Designing an antibody against a Bombilactobacillus DUF2969 protein

The target is a DUF2969 family protein from Bombilactobacillus, or possibly one domain of it. The site spans strand and helix surfaces and nearby loops, and the binder is an antibody Fv.

Target sequence: MKTKERKFNIDLLEKDSNSWQLVVNLKYQEQVIANIKQLDTKHFEVVLVDDVNATKNTVSSLEEAVNSALMTFNLHLH

Starting design: VH: QVQLQQSGAEVKKPGSSVKVSCKASGGSVPILISSWVRQAPGQGLEWMGGINLFSGTTNYAQKFQGRVTITADESTSTAYMELSSLRSEDTAVYYCAQGLIKPFGFGYWGKGTLVTVSS VL: SYVLTQPPSASGTPGQRVAISCSGSNSNLGSYAVHWYQQLPGAAPKLLIYSNRFRASGVPDRFSGSNSGTSASLAISRLQSEDEADYYCAAWERKSVPVVFGGGTKVTVL

This is the structural model for those sequences.
């Protein structure tokens, strides 16, 4: 027996050479949880989508940007 | 700094199974991808499969489908790879390789576990 | 299944630039995120470049990567003796599950 009840994956979608969207795939829907934009070689801006205050962070790498967004997203799950 | 500690070297007989562990310690960066990569003597790197630590979803390279099982124990921060029906061609160093998500590759590697399959 | 091809070897003298190519089994490498790993003799692999062009933390800026859409490249400028190692490209496509490794390139510093 094989069932596929739910798929919950995290993807990073490149929108252009300097911008990305961090998405979560829930119940056949992609939900954008953060937008990331590279400002220069060492500065990446992270904006959380569902944050009422549109909280911004600036970090030094693309990986750190995604890490920052995921840490905040995990907190909102509970 | 995240560090990955793998279980010790093993000598196995053909037809048996081996289970290698990989314990993550240190660091505050979430790790969501835990994979296993092996390297036979004098050969290149070969991805065997991995587990998404967030969803629990496993994926295996077609070559190993049916012989490999990858699991994780969140309470001990330990990932496991079990390879069954061992043969001499499975003699290799088995690496635990982990990362945040696939676009970032594997940023963290264990030191490897030598598995020798001989009679 | 997707195959990545690298030259088996490359060489240079200290101070030179060495480039290593990585070609996919079709011309659609541009839809893949290409990573590069360094493996020093006797050591575990170490991530150098992720997603085509971004250096991992602590990696010197003399390592750079690119993906033209049909071929990926790792370049090592100002080659140093400690750069003598095996180098592997690896690729992942968002809609695909497997990670594929190239066969590796042995870089010799003359």
């Amino acid at each position: 027996m094989k069932t596929k009840e739910r798929k919950f994956n995290i993807d990073l979608l490149e929108k252009d050479s300097n911008s990305w969207q961090l998405v979560v795939n829930l119940k056949y829907q992609e939900q954008v949880i953060a937008n990331i934009k590279q400002l220069d070689t060492k500065h990446f801006e992270v904006v959380l989508v569902d944050d009422v205050n549109a909280t911004k962070n600036t970090v030094s790498s693309l990986e750190e940007a995604v890490n920052s967004a995921l840490m905040t997203f995990n907190l909102h799950l509970h | 700094q995240v560090q990955l500690q793998q279980s010790g070297a093993e000598v196995k007989k053909p037809g048996s199974s081996v289970k290698v562990s990989c314990k993550a310690s240190g660091g505050s960066v979430p790790i969501l991808i835990s994979s296993w990569v092996r390297q036979a003597p004098g050969q290149g790197l070969e991805w065997m499969g991995g587990i998404n630590l967030f969803s629990g979803t496993t994926n295996y390279a077609q070559k190993f489908q049916g012989r490999v099982t990858i699991t994780a124990d969140e309470s001990t921060s330990t990932a496991y790879m079990e390879l069954s029906s061992l043969r001499s061609e499975d003699t290799a160093v088995y690496y635990c390789a982990q990362g945040l998500i696939k676009p970032f590759g594997f940023g963290y590697w264990g030191k490897g576990t030598l598995v020798t399959v001989s009679s | 299944s997707y195959v990545l091809t690298q030259p088996p070897s490359a060489s240079g003298t200290p101070g030179q630039r060495v480039a290593i190519s990585c070609s996919g089994s079709n011309s659609n490498l541009g839809s893949y995120a290409v990573h590069w790993y360094q493996q020093l003799p006797g050591a575990a692999p170490k991530l150098l470049i992720y997603s085509n062009r971004f250096r991992a933390s602590g990696v010197p800026d003399r390592f750079s990567g690119s993906n033209s859409g049909t071929s990926a490249s790792l370049a090592i400028s100002r080659l140093q003796s400690e750069d003598e190692a095996d180098y592997y490209c690896a690729a992942w496509e968002r809609k695909s599950v497997p990670v594929v490794f190239g066969g590796g390139t042995k870089v010799t510093v003359l």

H: and L: mark the antibody's heavy and light chains, and unprefixed residues are the target's. Numbering is sequential along each chain. All structures and outcomes here are computed, with no experiment behind them. Each step edits the parent sequence, meaning the best design so far.

1. Q: How would H:Asn52→Phe/H:Leu100→Ala/L:Arg94→Tyr change the interaction? H:Asn52 grazes Asn9, H:Leu100 rests on Val66, Asn67 and Leu70, and L:Arg94 touches Leu13 and forms a salt bridge with Asp11. A: It is predicted to weaken greatly, and no reliable pose emerges. Lost helix packing and charge pairing are both plausible causes.

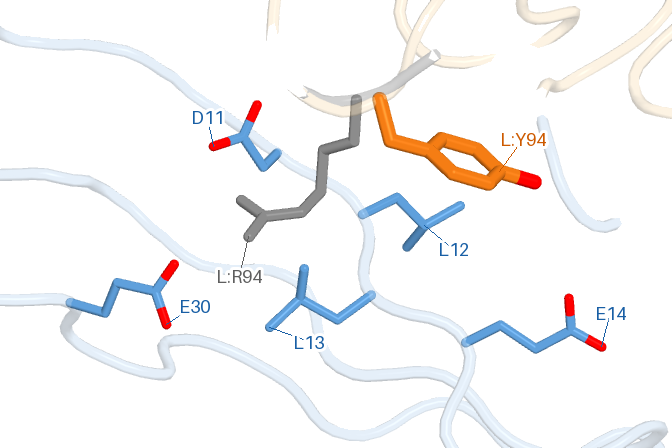
L:Arg94→Tyr overlaid on the parent's pose near Asp11 and Leu13, with the old side chain gray, the new one orange and target residues blue. In every panel, a dashed line is a polar contact in that particular model; the text goes by what most predictions agree on, which may be fewer bonds.

2. Q: Does H:Pro30→Glu/H:Leu100→Thr/H:Phe104→Ala favour binding or disfavour it? H:Pro30 meets Met71, H:Leu100 lies on the helix, and H:Phe104 contacts Leu12, Leu62, Glu63 and Val66. A: It strongly disfavours predicted binding. The antibody cannot be placed with confidence, perhaps because so much nonpolar surface is removed.

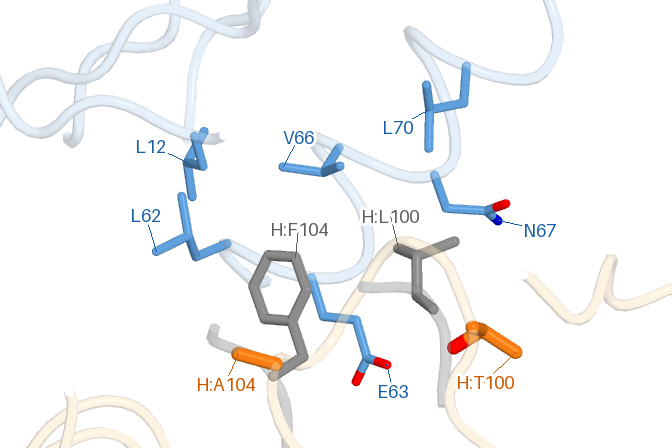
H:Phe104→Ala/H:Leu100→Thr overlaid on the parent's pose near Leu12, Leu62, Val66 and Leu70.

3. Q: Is L:Tyr50→Lys/L:Phe54→Ile an improvement? L:Tyr50 hydrogen-bonds to the Glu63 backbone, while L:Phe54 sits against Trp20, Phe44 and Leu62. A: No, a large predicted regression, with no dependable pose. This partly aromatic surface may need one or both rings.

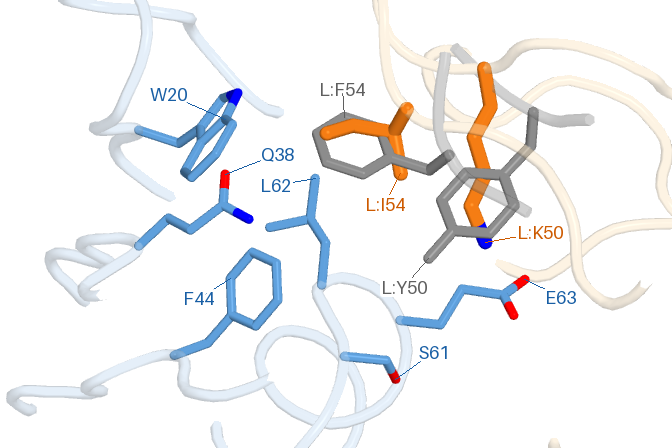
L:Phe54→Ile/L:Tyr50→Lys with Trp20, Phe44, Leu62 and Glu63.

4. Q: What does H:Val29→Thr/H:Pro30→Arg/L:Phe54→His mean for target engagement? H:Val29 brushes Asn67, H:Pro30 meets Met71, and L:Phe54 covers the Trp20 patch. A: Little change is predicted, so the parent sequence stays. H:Thr29 still brushes Asn67, which now bonds to the H:Arg30 backbone. L:His54 keeps Trp20 and Leu62, suggesting that another flat ring can serve here.

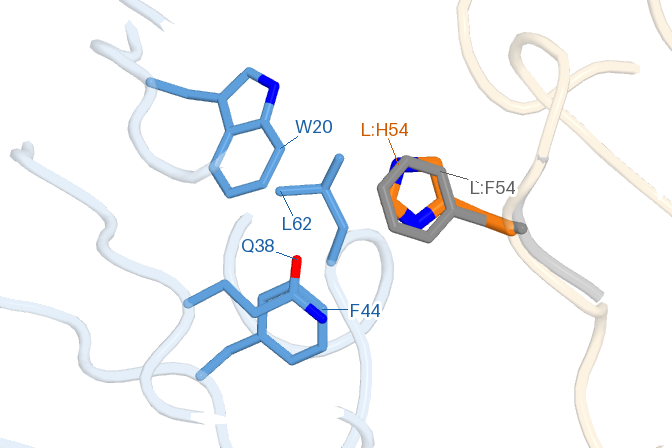
L:Phe54→His with Trp20, Gln38, Phe44 and Leu62.

5. Q: How would H:Val29→Thr/H:Ile101→Ser/L:Phe54→Asn change the interaction? The old residues touch Asn67 (lightly), Ile10 and the Trp20 patch, respectively. A: It is predicted to weaken sharply, leaving the pose uncertain. H:Thr29 was tolerated in step 4, so suspicion falls on the other edits, which replace hydrophobic side chains with small polar ones.

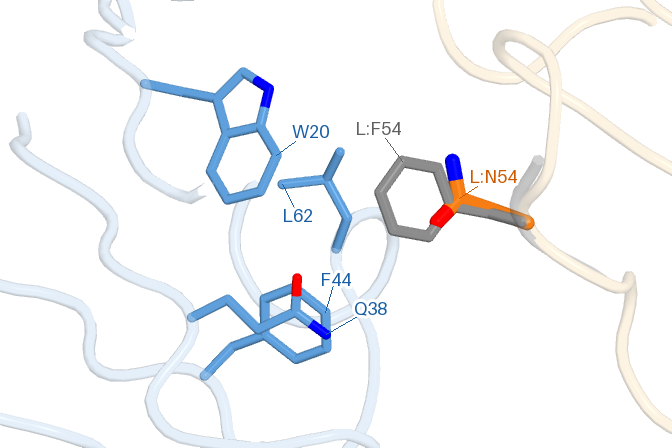
L:Phe54→Asn overlaid on the parent's pose near Trp20, Phe44 and Leu62.

6. Q: Does H:Ile101→Val/H:Phe104→Leu/L:Ser31→Gly favour binding or disfavour it? H:Ile101 touches Ile10, H:Phe104 spans Leu12 and the helix, and L:Ser31 has no lasting contact. A: It favours predicted binding, and this becomes the parent sequence. H:Val101 moves to Leu12, and H:Leu104 keeps the ring's partners. The pose shifts, bringing H:Leu32 onto Ile10 and Leu70 while breaking the L:Arg94 salt bridge. Smaller hydrophobic residues may let the antibody seat better, though no edit is tested alone.

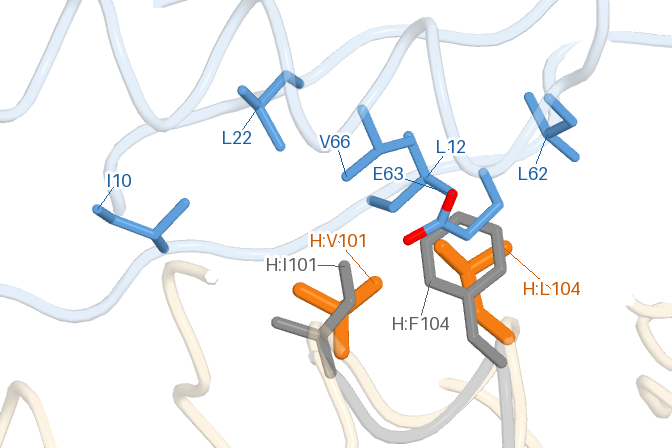
H:Phe104→Leu/H:Ile101→Val with Ile10, Leu12, Leu62 and Val66.

7. Q: Is H:Tyr108→His/L:Arg94→Leu an improvement? H:Tyr108 skims Glu63, and L:Arg94 leans on Leu13. A: No, a predicted regression. Neither replacement holds a contact, and H:Phe54 loses its hold on Arg6 and Ile10. These peripheral residues may help orient the whole antibody.

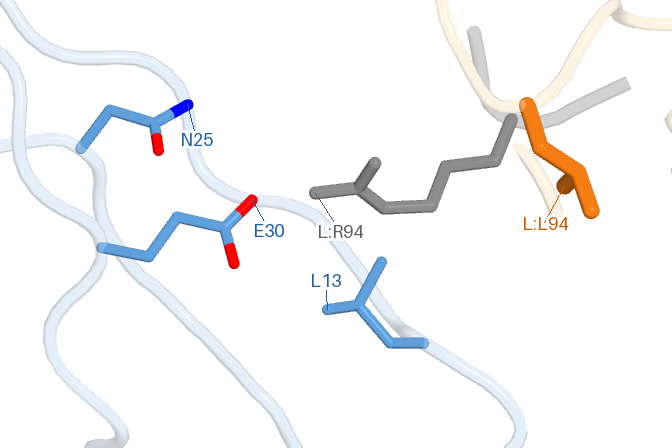
L:Arg94→Leu with Leu13, Asn25 and Glu30.

8. Q: What follows for engagement from H:Gly107→Ser/L:Val97→Ile? Neither old residue consistently touches the target. A: Predicted engagement is about the same, and the parent sequence stays. H:Ser107 hydrogen-bonds to Glu63, while L:Ile97 makes no lasting contact. A new hydrogen bond may gain little when it replaces bonds to water.

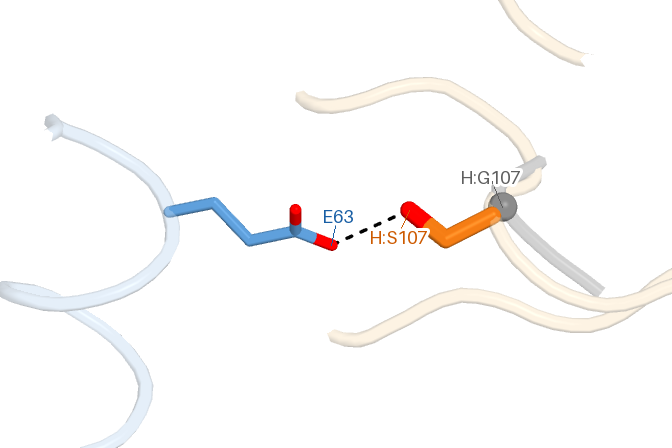
H:Gly107→Ser beside Glu63.

9. Q: How would H:Gly107→Ser/L:Pro98→Asp change the interaction? Again, neither old residue has a steady target partner. A: It is predicted to strengthen, and both edits enter the parent sequence. H:Ser107 bonds to Glu63, H:Val101 moves to Ile10 and Asp11, and H:Lys102 gains a backbone-to-backbone hydrogen bond with Leu12. Comparison with step 8 points to the light-chain difference. L:Asp98 has no stable target contact, so it may act indirectly through loop shape.

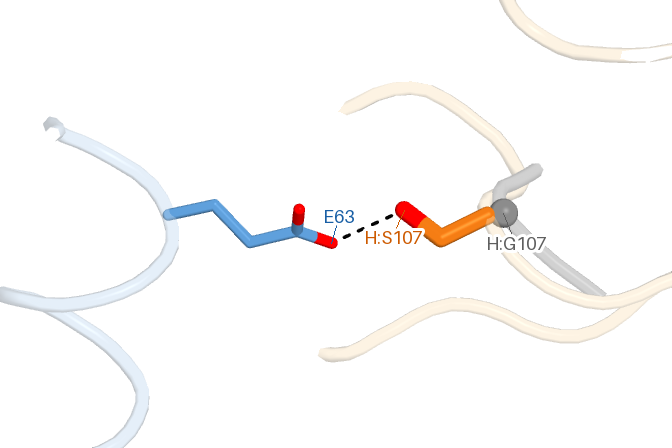
H:Gly107→Ser with the target's Glu63.

10. Q: Does H:Leu32→Phe/H:Ser55→Tyr/H:Ser107→Arg favour binding or disfavour it? H:Leu32 contacts Ile10, Leu70 and Leu75, and the serines bond to Asn9 and Glu63, respectively. A: It heavily disfavours predicted binding. H:Tyr55 gains contacts along Lys7 to Asn9, and H:Arg107 forms a salt bridge with Glu63. But the pose shifts, H:Phe32 misses Leu75, and H:Leu100 leaves Glu63 and Val66. The added bulk probably disturbs the central fit.

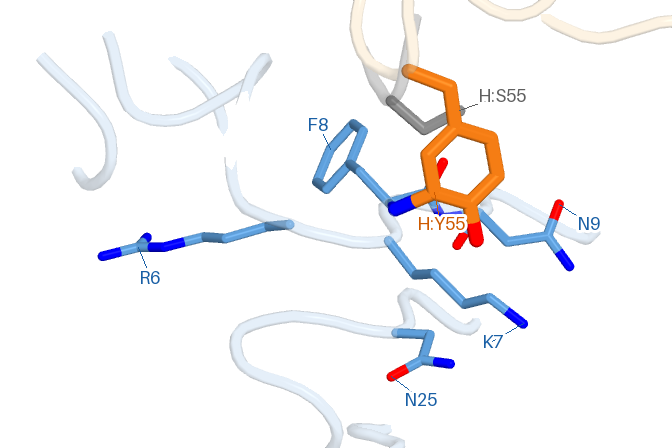
H:Ser55→Tyr with Lys7, Phe8 and Asn9.

11. Q: Is H:Phe54→Leu/H:Val101→Ile an improvement? H:Phe54 nestles among Arg6, Phe8, Ile10 and Leu75, and H:Val101 touches Ile10 and Asp11. A: No, predicted binding is worse. H:Leu54 keeps only Phe8 and Ile10, H:Ile101 turns to Leu12 and Val66, and the H:Lys102 backbone bond disappears. Either the lost ring or a crowded loop could be responsible.

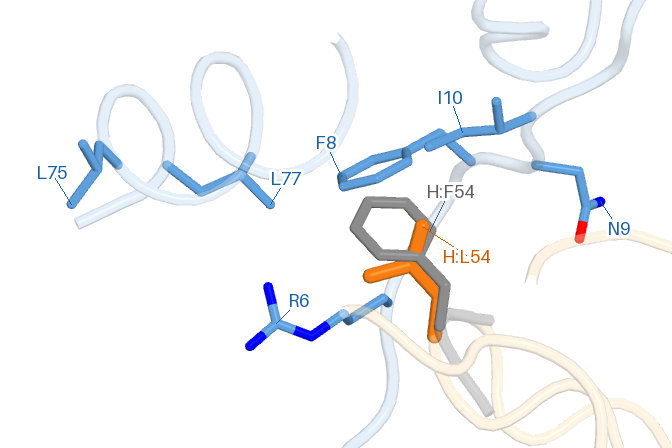
H:Phe54→Leu with Arg6, Phe8, Ile10 and Leu75.

12. Q: What does H:Leu53→Phe/H:Ser107→Glu do to engagement? H:Leu53 has no regular contact, and H:Ser107 bonds to Glu63. A: Much weaker engagement is predicted. Neither new residue holds the target, and H:Val101 loses Ile10 and Asp11. Repulsion between H:Glu107 and Glu63 is a likely cause, though H:Phe53 may contribute.

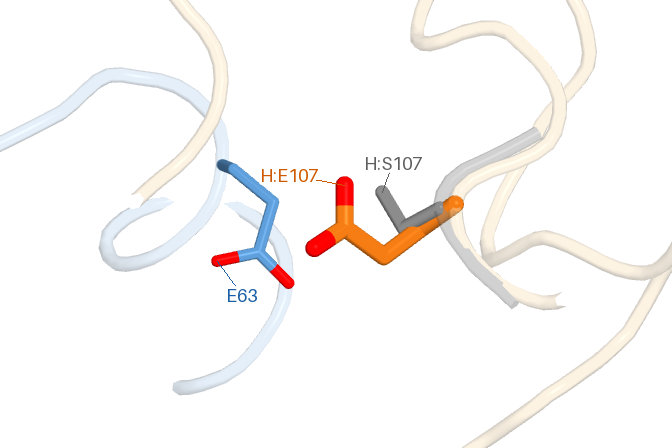
H:Ser107→Glu beside Glu63.

13. Q: How would H:Phe54→Gln/H:Pro103→Ile/L:Arg53→Leu change the interaction? H:Phe54 covers the Phe8 patch, H:Pro103 touches Leu12, and L:Arg53 hydrogen-bonds to Asn18, Gln38 and the Ser17 backbone. A: It is predicted to weaken greatly. H:Ile103 retains Leu12, but H:Gln54 reaches only Phe8, and L:Leu53 cannot make arginine's bonds. Both losses probably matter.

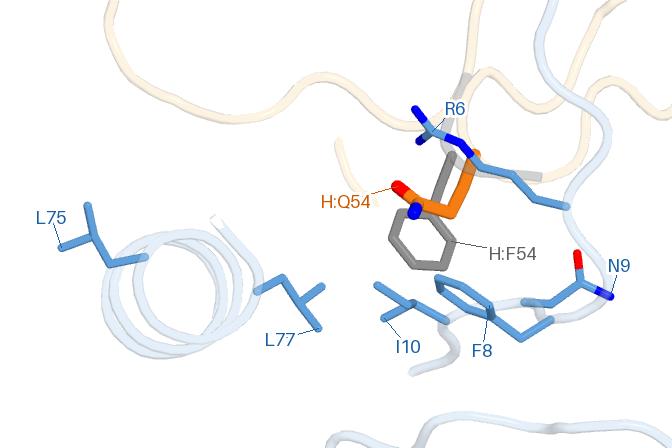
H:Phe54→Gln with Arg6, Phe8, Ile10 and Leu75.

14. Q: Does H:Leu100→Trp/L:Phe54→Leu favour binding or disfavour it? H:Leu100 lies along Glu63, Val66 and Asn67, while L:Phe54 meets Trp20, Gln38, Phe44 and Leu62. A: It strongly disfavours modelled binding. H:Trp100 bonds to Glu63 but loses Val66, H:Pro30 comes off the helix, and L:Leu54 keeps only Leu62. Tryptophan may be too large for its place, and leucine a poor substitute for a ring.

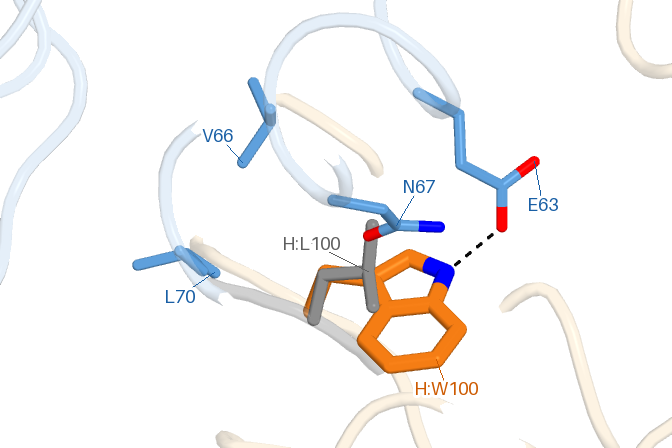
H:Leu100→Trp with Glu63, Val66, Asn67 and Leu70.

15. Q: Is H:Pro30→Asn/H:Phe54→Trp/L:Phe54→Val an improvement? H:Pro30 rests on Asn67, Leu70 and Met71, H:Phe54 on the Phe8 patch, and L:Phe54 on the Trp20 patch. A: No, a large predicted regression. H:Asn30 bonds to Asn67 and H:Trp54 reaches Phe73 and Leu77, but L:Val54 touches only Leu62. Uncovering Trp20 and Phe44 may outweigh the additions.

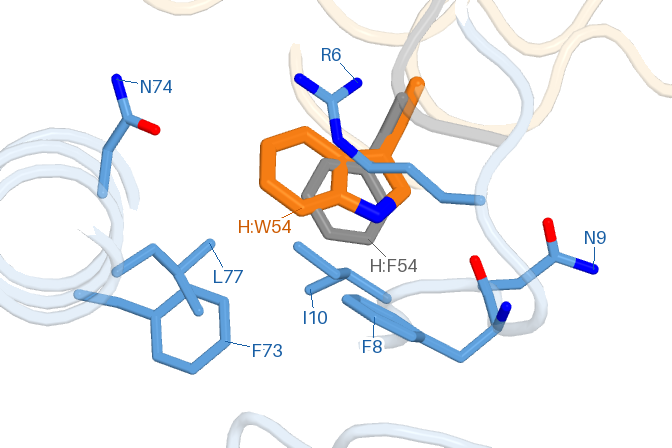
H:Phe54→Trp with Phe8, Ile10, Phe73 and Leu77.

The best design comes from step 9 and carries H:Ile101→Val/H:Phe104→Leu/H:Gly107→Ser/L:Ser31→Gly/L:Pro98→Asp. Its interface is confidently modelled, and its predicted binding is far better than the starting design's.

Final design: VH: QVQLQQSGAEVKKPGSSVKVSCKASGGSVPILISSWVRQAPGQGLEWMGGINLFSGTTNYAQKFQGRVTITADESTSTAYMELSSLRSEDTAVYYCAQGLVKPLGFSYWGKGTLVTVSS VL: SYVLTQPPSASGTPGQRVAISCSGSNSNLGGYAVHWYQQLPGAAPKLLIYSNRFRASGVPDRFSGSNSGTSASLAISRLQSEDEADYYCAAWERKSVDVVFGGGTKVTVL

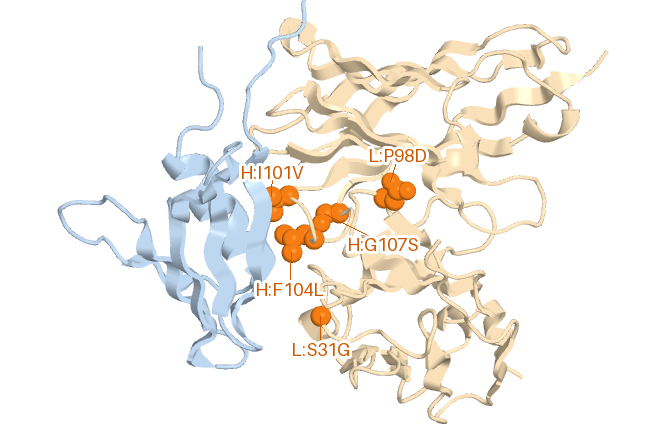
The final complex, with the target pale blue, the antibody pale orange and side chains changed from the start as orange spheres.

The predictions favour a compact hydrophobic centre. H:Leu100, H:Val101, H:Pro103 and H:Leu104 span the Ile10 to Leu12 strand and the helix, while H:Pro30 and H:Leu32 extend the packing around Leu70. Rings are favoured on either side, with H:Phe54 against Phe8 and Ile10, and L:Phe54 against Trp20 and Phe44. Histidine appears tolerable at the latter position.

Hydrogen bonds complete the modelled interface: H:Asn52 and H:Ser55 to Asn9, H:Ser107 to Glu63, L:Tyr50 to the helix backbone, L:Arg53 around Asn18, and the H:Lys102 backbone to Leu12.

Because the edits come in groups, the warnings are inferences. The predictions disfavour non-aromatic residues at H:54 or L:54, much smaller or larger residues at H:100, charged residues at H:107, and extra bulk that gains local contacts at the expense of the central packing.